# Editing a minibinder against CbpM

The target was the chaperone modulator CbpM from Bacteroidota. The site lay along its N-terminal strand, the start of the following helix and a neighbouring hairpin.

Target sequence: MTTEQLIAVEVFALHQGVEPTFVLALHERGLIDVTFVHEQHFLQPQQLARVEQLARLHYDLEINLEGVEAISHLLDRMRAAQREAAILRERLHLYEGEVDLLG

Starting binder, 81 residues: SNYEELLVSGIVFLKSGERLLVEVVRNEDGVFVLYIRRESEPGTIVVIVRPSSLEEIMEFMRENMSPGLLEEFLRALEEAQ

The predicted pose of the binder on its target:
């Protein structure tokens, strides 16, 4: 779907039981994207799962924002490494299939 | 922006009984924007929807608004050409 939706940070935060200032702090640290229009801050739907994940680290596990940032960057690097490994495995599988055909 | 043309507005009722004010505008670029506010607090926007086509906004209105309101939107579109 190509329609863009924006959800008010204050509404999302109230629903999730988190502080709007926490969400804005994530934005300040570059961990999520927030749009400022009409004197309000908004989130895109694809950001909600990330905010929820980071909120659990902060509120449930009592990890401070600096730790949340570090964990977020490590998770991103792990996901990138996992994607590269999957690509390499697929290339190896294709190569093995080509050798079998020739042999 | 402060240069948005209001085309139509209406009230949508949630199953909870909460009333939402829905407004469809056209911005300076000719792009449709839909704002959802709580009727009890209309100065605060709850959701912004930016459909990518006329078909998408018509579909949203068919599903969430009265048929009369969709007719008003189409008339407003014709007038605003």
């Amino acid at each position: 779907m190509t329609t863009e939706q924006l959800i008010a940070v204050e509404v999302f935060a109230l629903h999730q039981g988190v502080e709007p200032t926490f969400v804005l702090a994530l934005h300040e640290r570059g961990l999520i994207d927030v749009t400022f229009v009409h004197e309000q801050h908004f989130l895109q739907p694809q950001q909600l799962a990330r905010v929820e994940q980071l909120a659990r680290l902060h509120y449930d596990l009592e990890i401070n924002l600096e730790g949340v940032e570090a964990i977020s960057h490590l998770l991103d690097r792990m996901r990138a490494a996992q994607r590269e490994a999957a690509i390499l495995r697929e290339r190896l599988h294709l190569y093995e299939g080509e050798v079998d055909l020739l042999g | 922006s402060n240069y948005e043309e209001l085309l139509v507005s209406g009230i949508v009722f949630l199953k909870s009984g909460e009333r939402l004010l829905v407004e469809v505008v056209r911005n300076e670029d000719g792009v449709f924007v839909l704002y959802i506010r709580r009727e009890s607090e209309p100065g605060t926007i709850v959701v912004i929807v930016r459909p990518s086509s006329l078909e998408e906004i018509m579909e949203f209105m068919r599903e969430n608004m009265s048929p009369g309101l969709l007719e008003e939107f189409l008339r407003a579109l014709e007038e605003a050409q």

All structures here were computed, and the binding outcomes were judged from those models rather than measured.

The binder's fourth strand paired with the target's, with binder V46, I48 and R50 making backbone hydrogen bonds to target A8, L6 and E4, respectively. Binder Y35 and I45 met the hairpin around target H38.

## S1E, T44R and V47L

With S1E, T44R and V47L, predicted affinity improved. In a binder loop, T44 had only grazed target Q40, whereas R44 rested against it and formed a salt bridge with target E10. On the fourth strand, V47 had brushed target L6, while the longer L47 packed against target I7. Position 1 made no lasting contact either way. Either new interaction could explain the gain, and all three edits were carried forward.

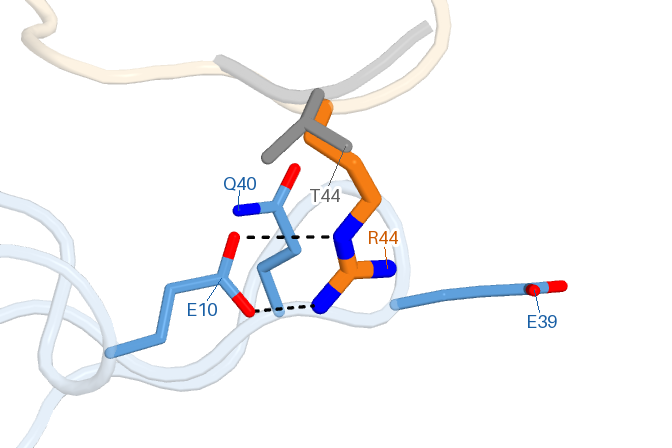
T44R beside target E10, E39 and Q40, with the old side chain gray, the new one orange and target residues blue. The close-ups each come from a single predicted structure, whose polar contacts are dashed; the discussion ignores those that don't recur across predictions.

## L47M, L77M and E78L

Were the binder to take on L47M, L77M and E78L, the expected result would be weaker binding. M47 met target I7 as leucine had, and positions 77 and 78, in the second helix, stayed off the interface. The contacts did not explain the loss.

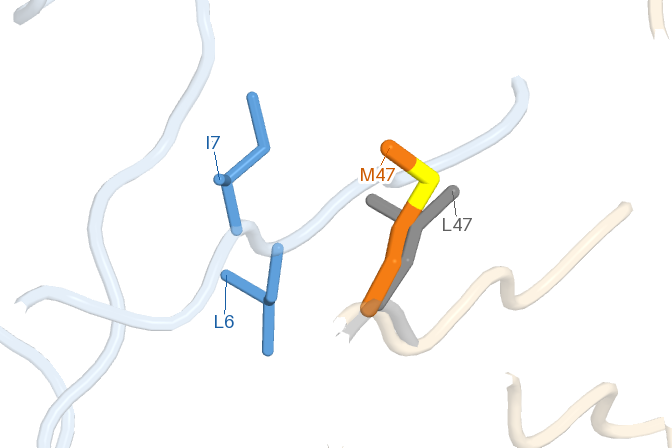
L47M beside target L6 and I7.

## Y35Q

As for Y35Q, this mutant was predicted to bind far more loosely. On the binder's third strand, Y35 had both packed against target H38 and hydrogen-bonded to it. With glutamine, the complex could not be modelled reliably. Glutamine can form hydrogen bonds too, so the ring's reach and flat surface probably mattered.

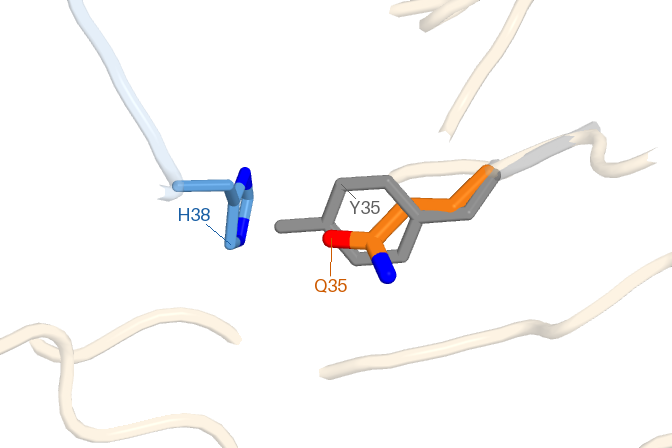
Y35Q beside target H38.

## I48T

The modelled interaction between the target and the I48T mutant suffered badly. I48 had lain against target L6 and F42 in the middle of the paired strand, and no dependable placement emerged without it. The smaller, polar threonine presumably covered that hydrophobic patch poorly.

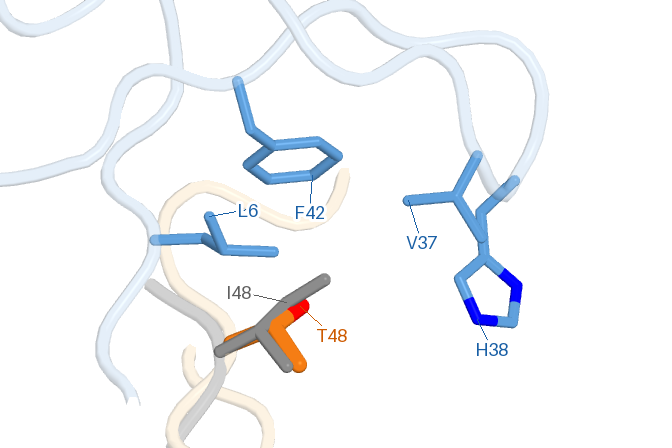
I48T laid onto the earlier design's pose, with target L6, V37, H38 and F42.

## V46E, E56D and A80L

Per the model, V46E, E56D and A80L together lowered affinity sharply. E46 kept valine's backbone bond to target A8 but put a charge against hydrophobic target V11. In the binder's first helix, D56 lost glutamate's hydrogen bond to target T3, while position 80 remained clear of the target. This mutant alone could not assign the blame.

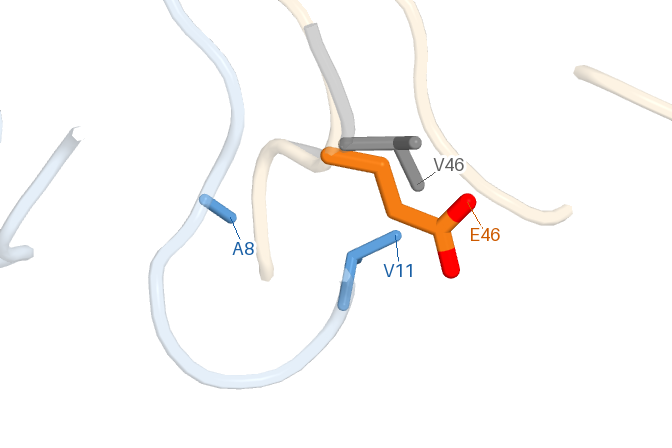
V46E beside target A8 and V11.

## R44V, R50T and Q81R

In the R44V, R50T and Q81R mutant, predicted recognition about equalled that of the best design so far. V44 gave up the salt bridge to target E10, and T50 stopped packing against target E4 but kept the backbone bond. Terminal position 81 had no steady partner. Neither lost arginine seemed essential, although the edits could have offset one another. None was kept.

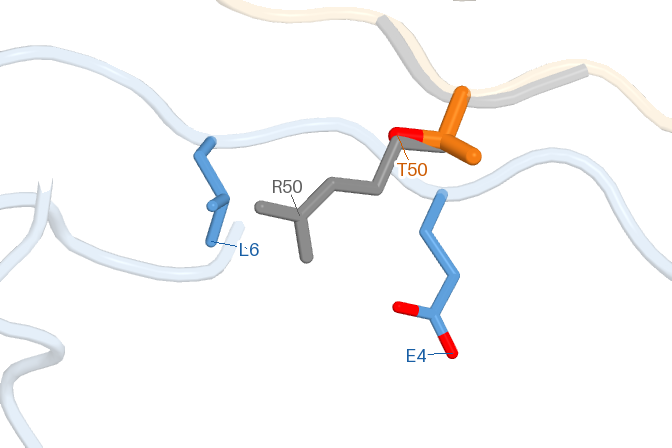
R50T beside target E4 and L6.

## R50Y

With R50Y, computed affinity was roughly maintained. Tyrosine preserved the backbone bond and packing with target E4 and also reached target L6. The extra contact brought no evident benefit, so arginine stayed.

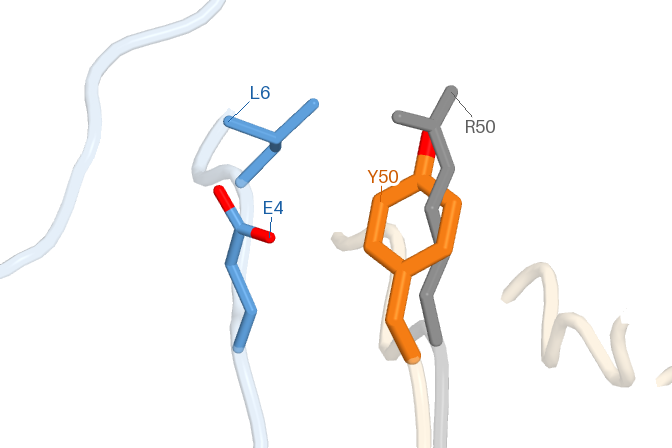
R50Y beside target E4 and L6.

## R50Q

Taking on R50Q would, by the prediction, cost the binder affinity. Glutamine held the backbone bond to target E4 but no longer packed against it. Threonine had shed the same contact without a net penalty, albeit alongside other edits, so lost packing was at best a partial explanation.

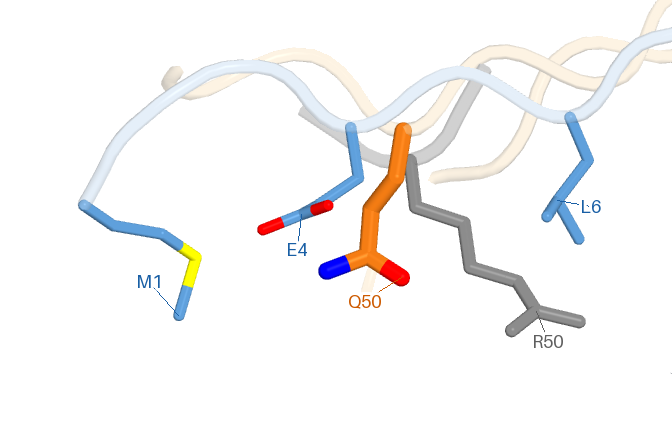
R50Q beside target M1, E4 and L6.

## V49R, P51F and F73S

Regarding V49R, P51F and F73S, the modelled binding was much looser. V49 had only skimmed target T3 and E4, while R49 lay against T3 and Q5 and hydrogen-bonded to the latter. Binder L47 also gained contact with Q5. F51 lost proline's faint touch on target T3, and position 73 stayed outside the interface. Removing a phenylalanine from the second helix may have undermined the fold, but the contacts did not account for the drop.

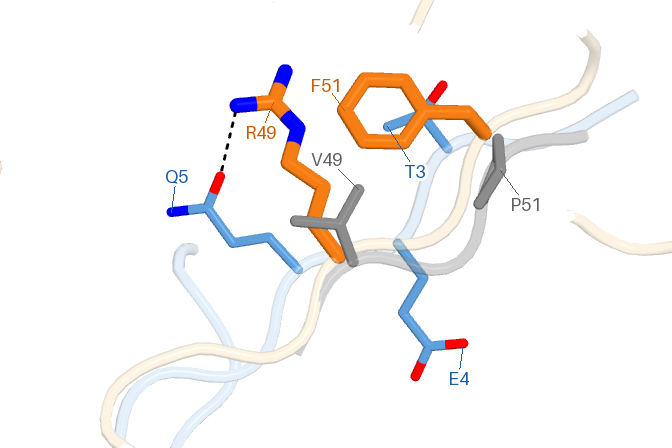
V49R and P51F beside target T3, E4 and Q5.

## L77A

The predicted interaction suffered with L77A. Neither residue at this second-helix position engaged the target, suggesting an indirect effect, perhaps poorer packing within the binder.

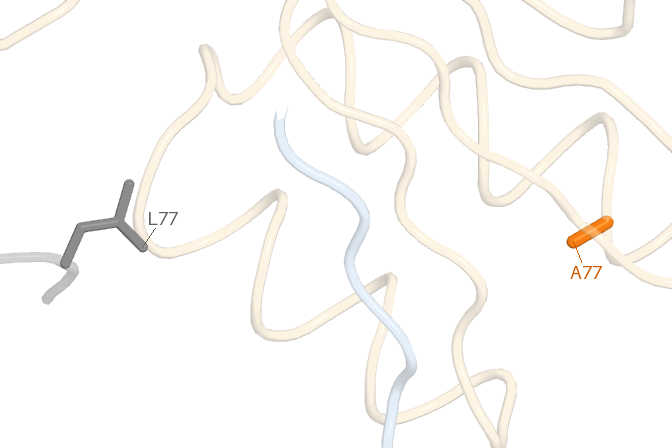
L77A, with the old binder laid onto the new pose and no target residue near enough to draw.

## V46Y

According to the model, V46Y probably lowered affinity a great deal. Valine had paired with target A8 and nestled against target V11, but the tyrosine mutant found no convincing bound arrangement. Its ring was likely too bulky for this spot.

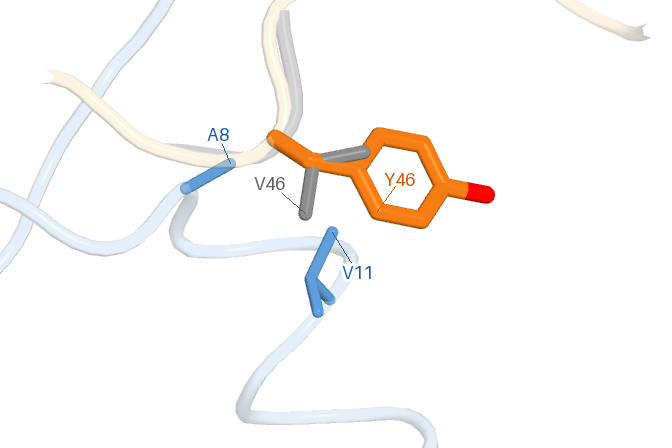
V46Y beside target A8 and V11.

## E56D

In the E56D mutant, computed recognition improved over the best design so far, and the edit was kept. The shorter aspartate traded a hydrogen bond to target T3 for glancing contacts with target M1, T2 and T3, which did not readily explain the gain. It did suggest that V46E or A80L had caused the earlier combined loss, with V46E the likelier given its place in the interface.

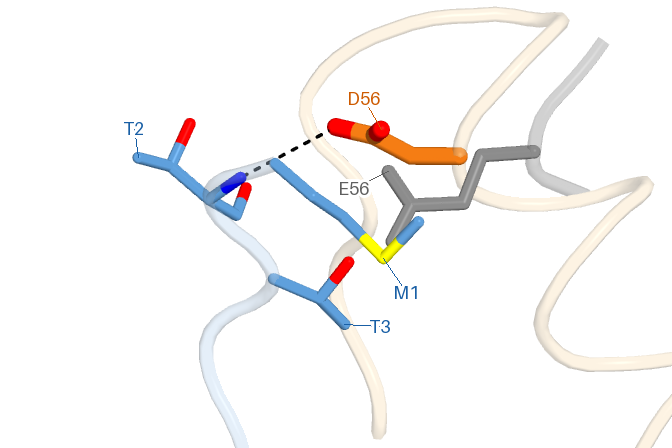
E56D beside target M1, T2 and T3.

## I48K

With I48K, predicted affinity worsened severely. Where isoleucine had covered target L6 and F42, lysine left the binder's placement uncertain. Burying a charge is costly, and together with I48T this pointed to a need for a hydrophobic side chain.

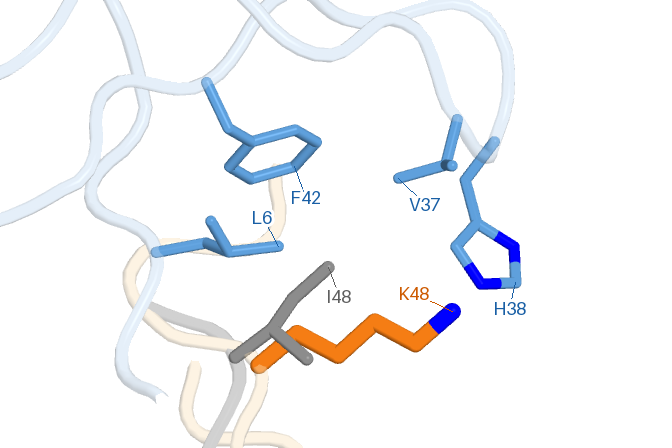
I48K laid onto the earlier design's pose, with target L6, V37, H38 and F42.

## R38Q, G43N and V46S

Were the binder given R38Q, G43N and V46S, binding would be expected to weaken. S46 retained the backbone bond to target A8 but lost the packing against target V11. On the third strand, Q38 dropped arginine's light contact with V11, while loop position 43 still just brushed target Q40. The missing valine contact was a plausible cause, though not an isolated one.

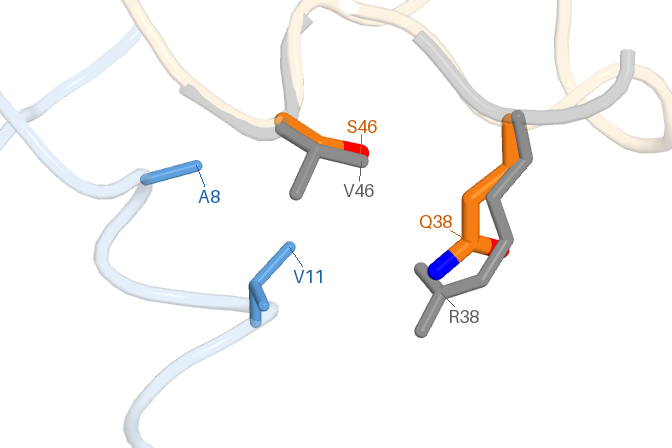
V46S and R38Q beside target A8 and V11.

## V46L

As for V46L, the prediction was looser binding. Leucine kept both the bond to target A8 and the contact with target V11, so hydrophobicity alone seemed insufficient. Valine's compact, beta-branched shape, well suited to strands, may have fitted better.

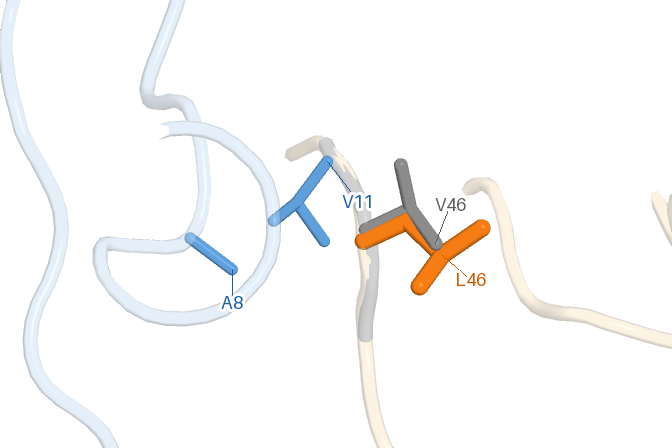
V46L beside target A8 and V11.

## R50E

The computed interaction suffered heavily with R50E. In the best design so far, R50 formed a salt bridge with target E4. Glutamate preserved the backbone bond but set two negative charges side by side. Repulsion would explain why it fared worse than the uncharged replacements.

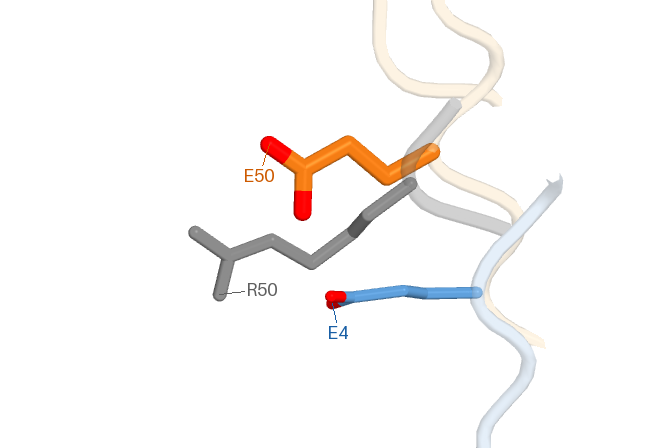
R50E beside target E4.

## P51S

Per the model, P51S boosted affinity, and it was carried forward. Proline had scarcely reached target T3, whereas serine packed against it and hydrogen-bonded to the backbone of target T2. Binder V49 also settled against target T3, and binder F60 against target Q5. Replacing a rigid residue that cannot donate hydrogen bonds probably let this end of the strand sit closer.

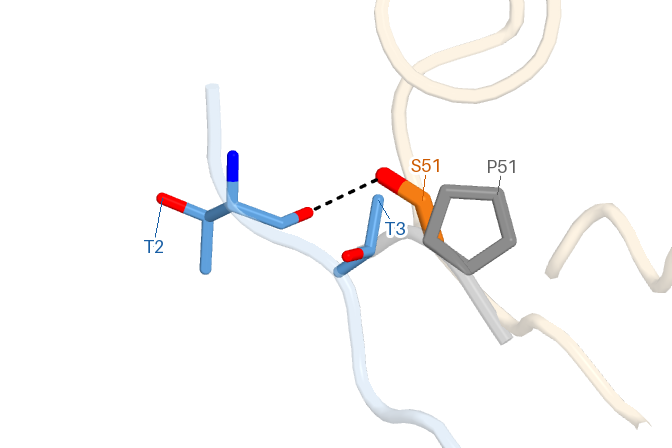
P51S beside target T2 and T3.

## S51H

In the S51H mutant, predicted recognition was poorer than in the best design so far. Histidine still lay against target T3 and hydrogen-bonded to it, but the bond to target T2's backbone disappeared. Binder V49 also lost its packing with T3, and binder D56 its hold on target M1 and T2. The larger ring may have displaced the target's N-terminus.

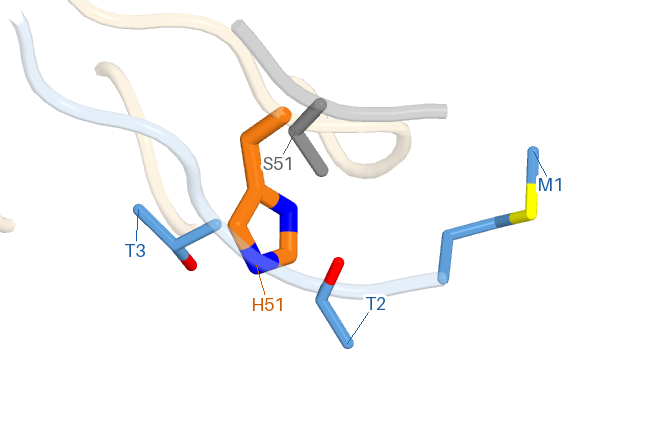
S51H beside target M1, T2 and T3.

## R38L, V46F and V49S

With R38L, V46F and V49S, modelled affinity fell steeply. F46 kept valine's contacts with target A8 and V11, L38 no longer grazed V11, and S49 exchanged packing against target T3 and Q5 for faint contacts with E4 and Q5. Binder R44, L47 and D56 lost interactions with target Q40, I7 and T2, respectively. A bulky F46 could have shifted the strand, consistent with V46Y, but the other edits may have contributed.

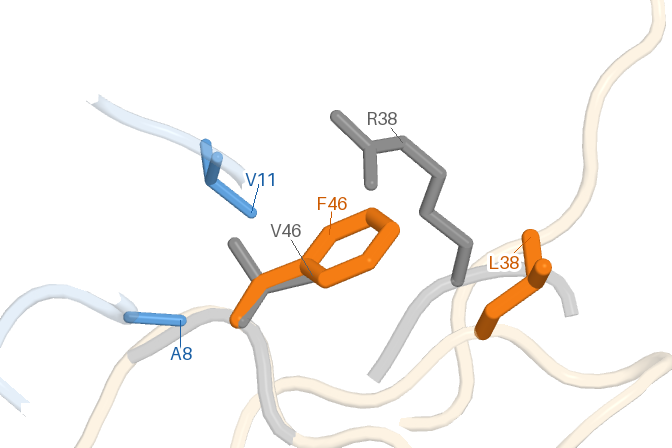
V46F and R38L beside target A8 and V11.

## The best design: S1E, T44R, V47L, P51S and E56D

Final sequence: ENYEELLVSGIVFLKSGERLLVEVVRNEDGVFVLYIRRESEPGRIVLIVRSSSLEDIMEFMRENMSPGLLEEFLRALEEAQ

This design, the P51S mutant, was predicted to bind far better than the start, and its interface was modelled with confidence.

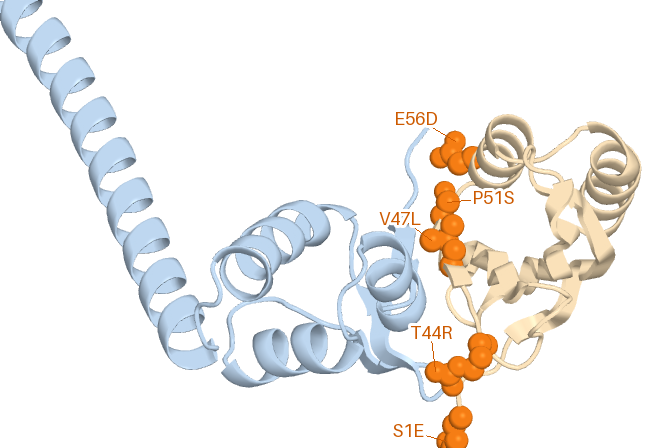
The final complex, with the target pale blue, the binder pale orange and side chains that differ from the start as orange spheres.

## What CbpM wanted from a binder

The predictions favored a strand paired with target E4, L6 and A8. It did best with a compact valine at binder position 46 against target V11 and a hydrophobic isoleucine at 48 against target L6 and F42, supported by binder Y35 on target H38. Near the target's N-terminus, the short polar binder residues S51 and D56 were preferred. Binder R44 and L47 added contacts with target E10 and I7, though their separate value was not established.

Binder position 50 accepted arginine or tyrosine, but glutamine fared worse and glutamate much worse. The models also argued against larger or polar residues at 46, polar or charged ones at 48, and trimming L77 to alanine, even though it lay outside the interface.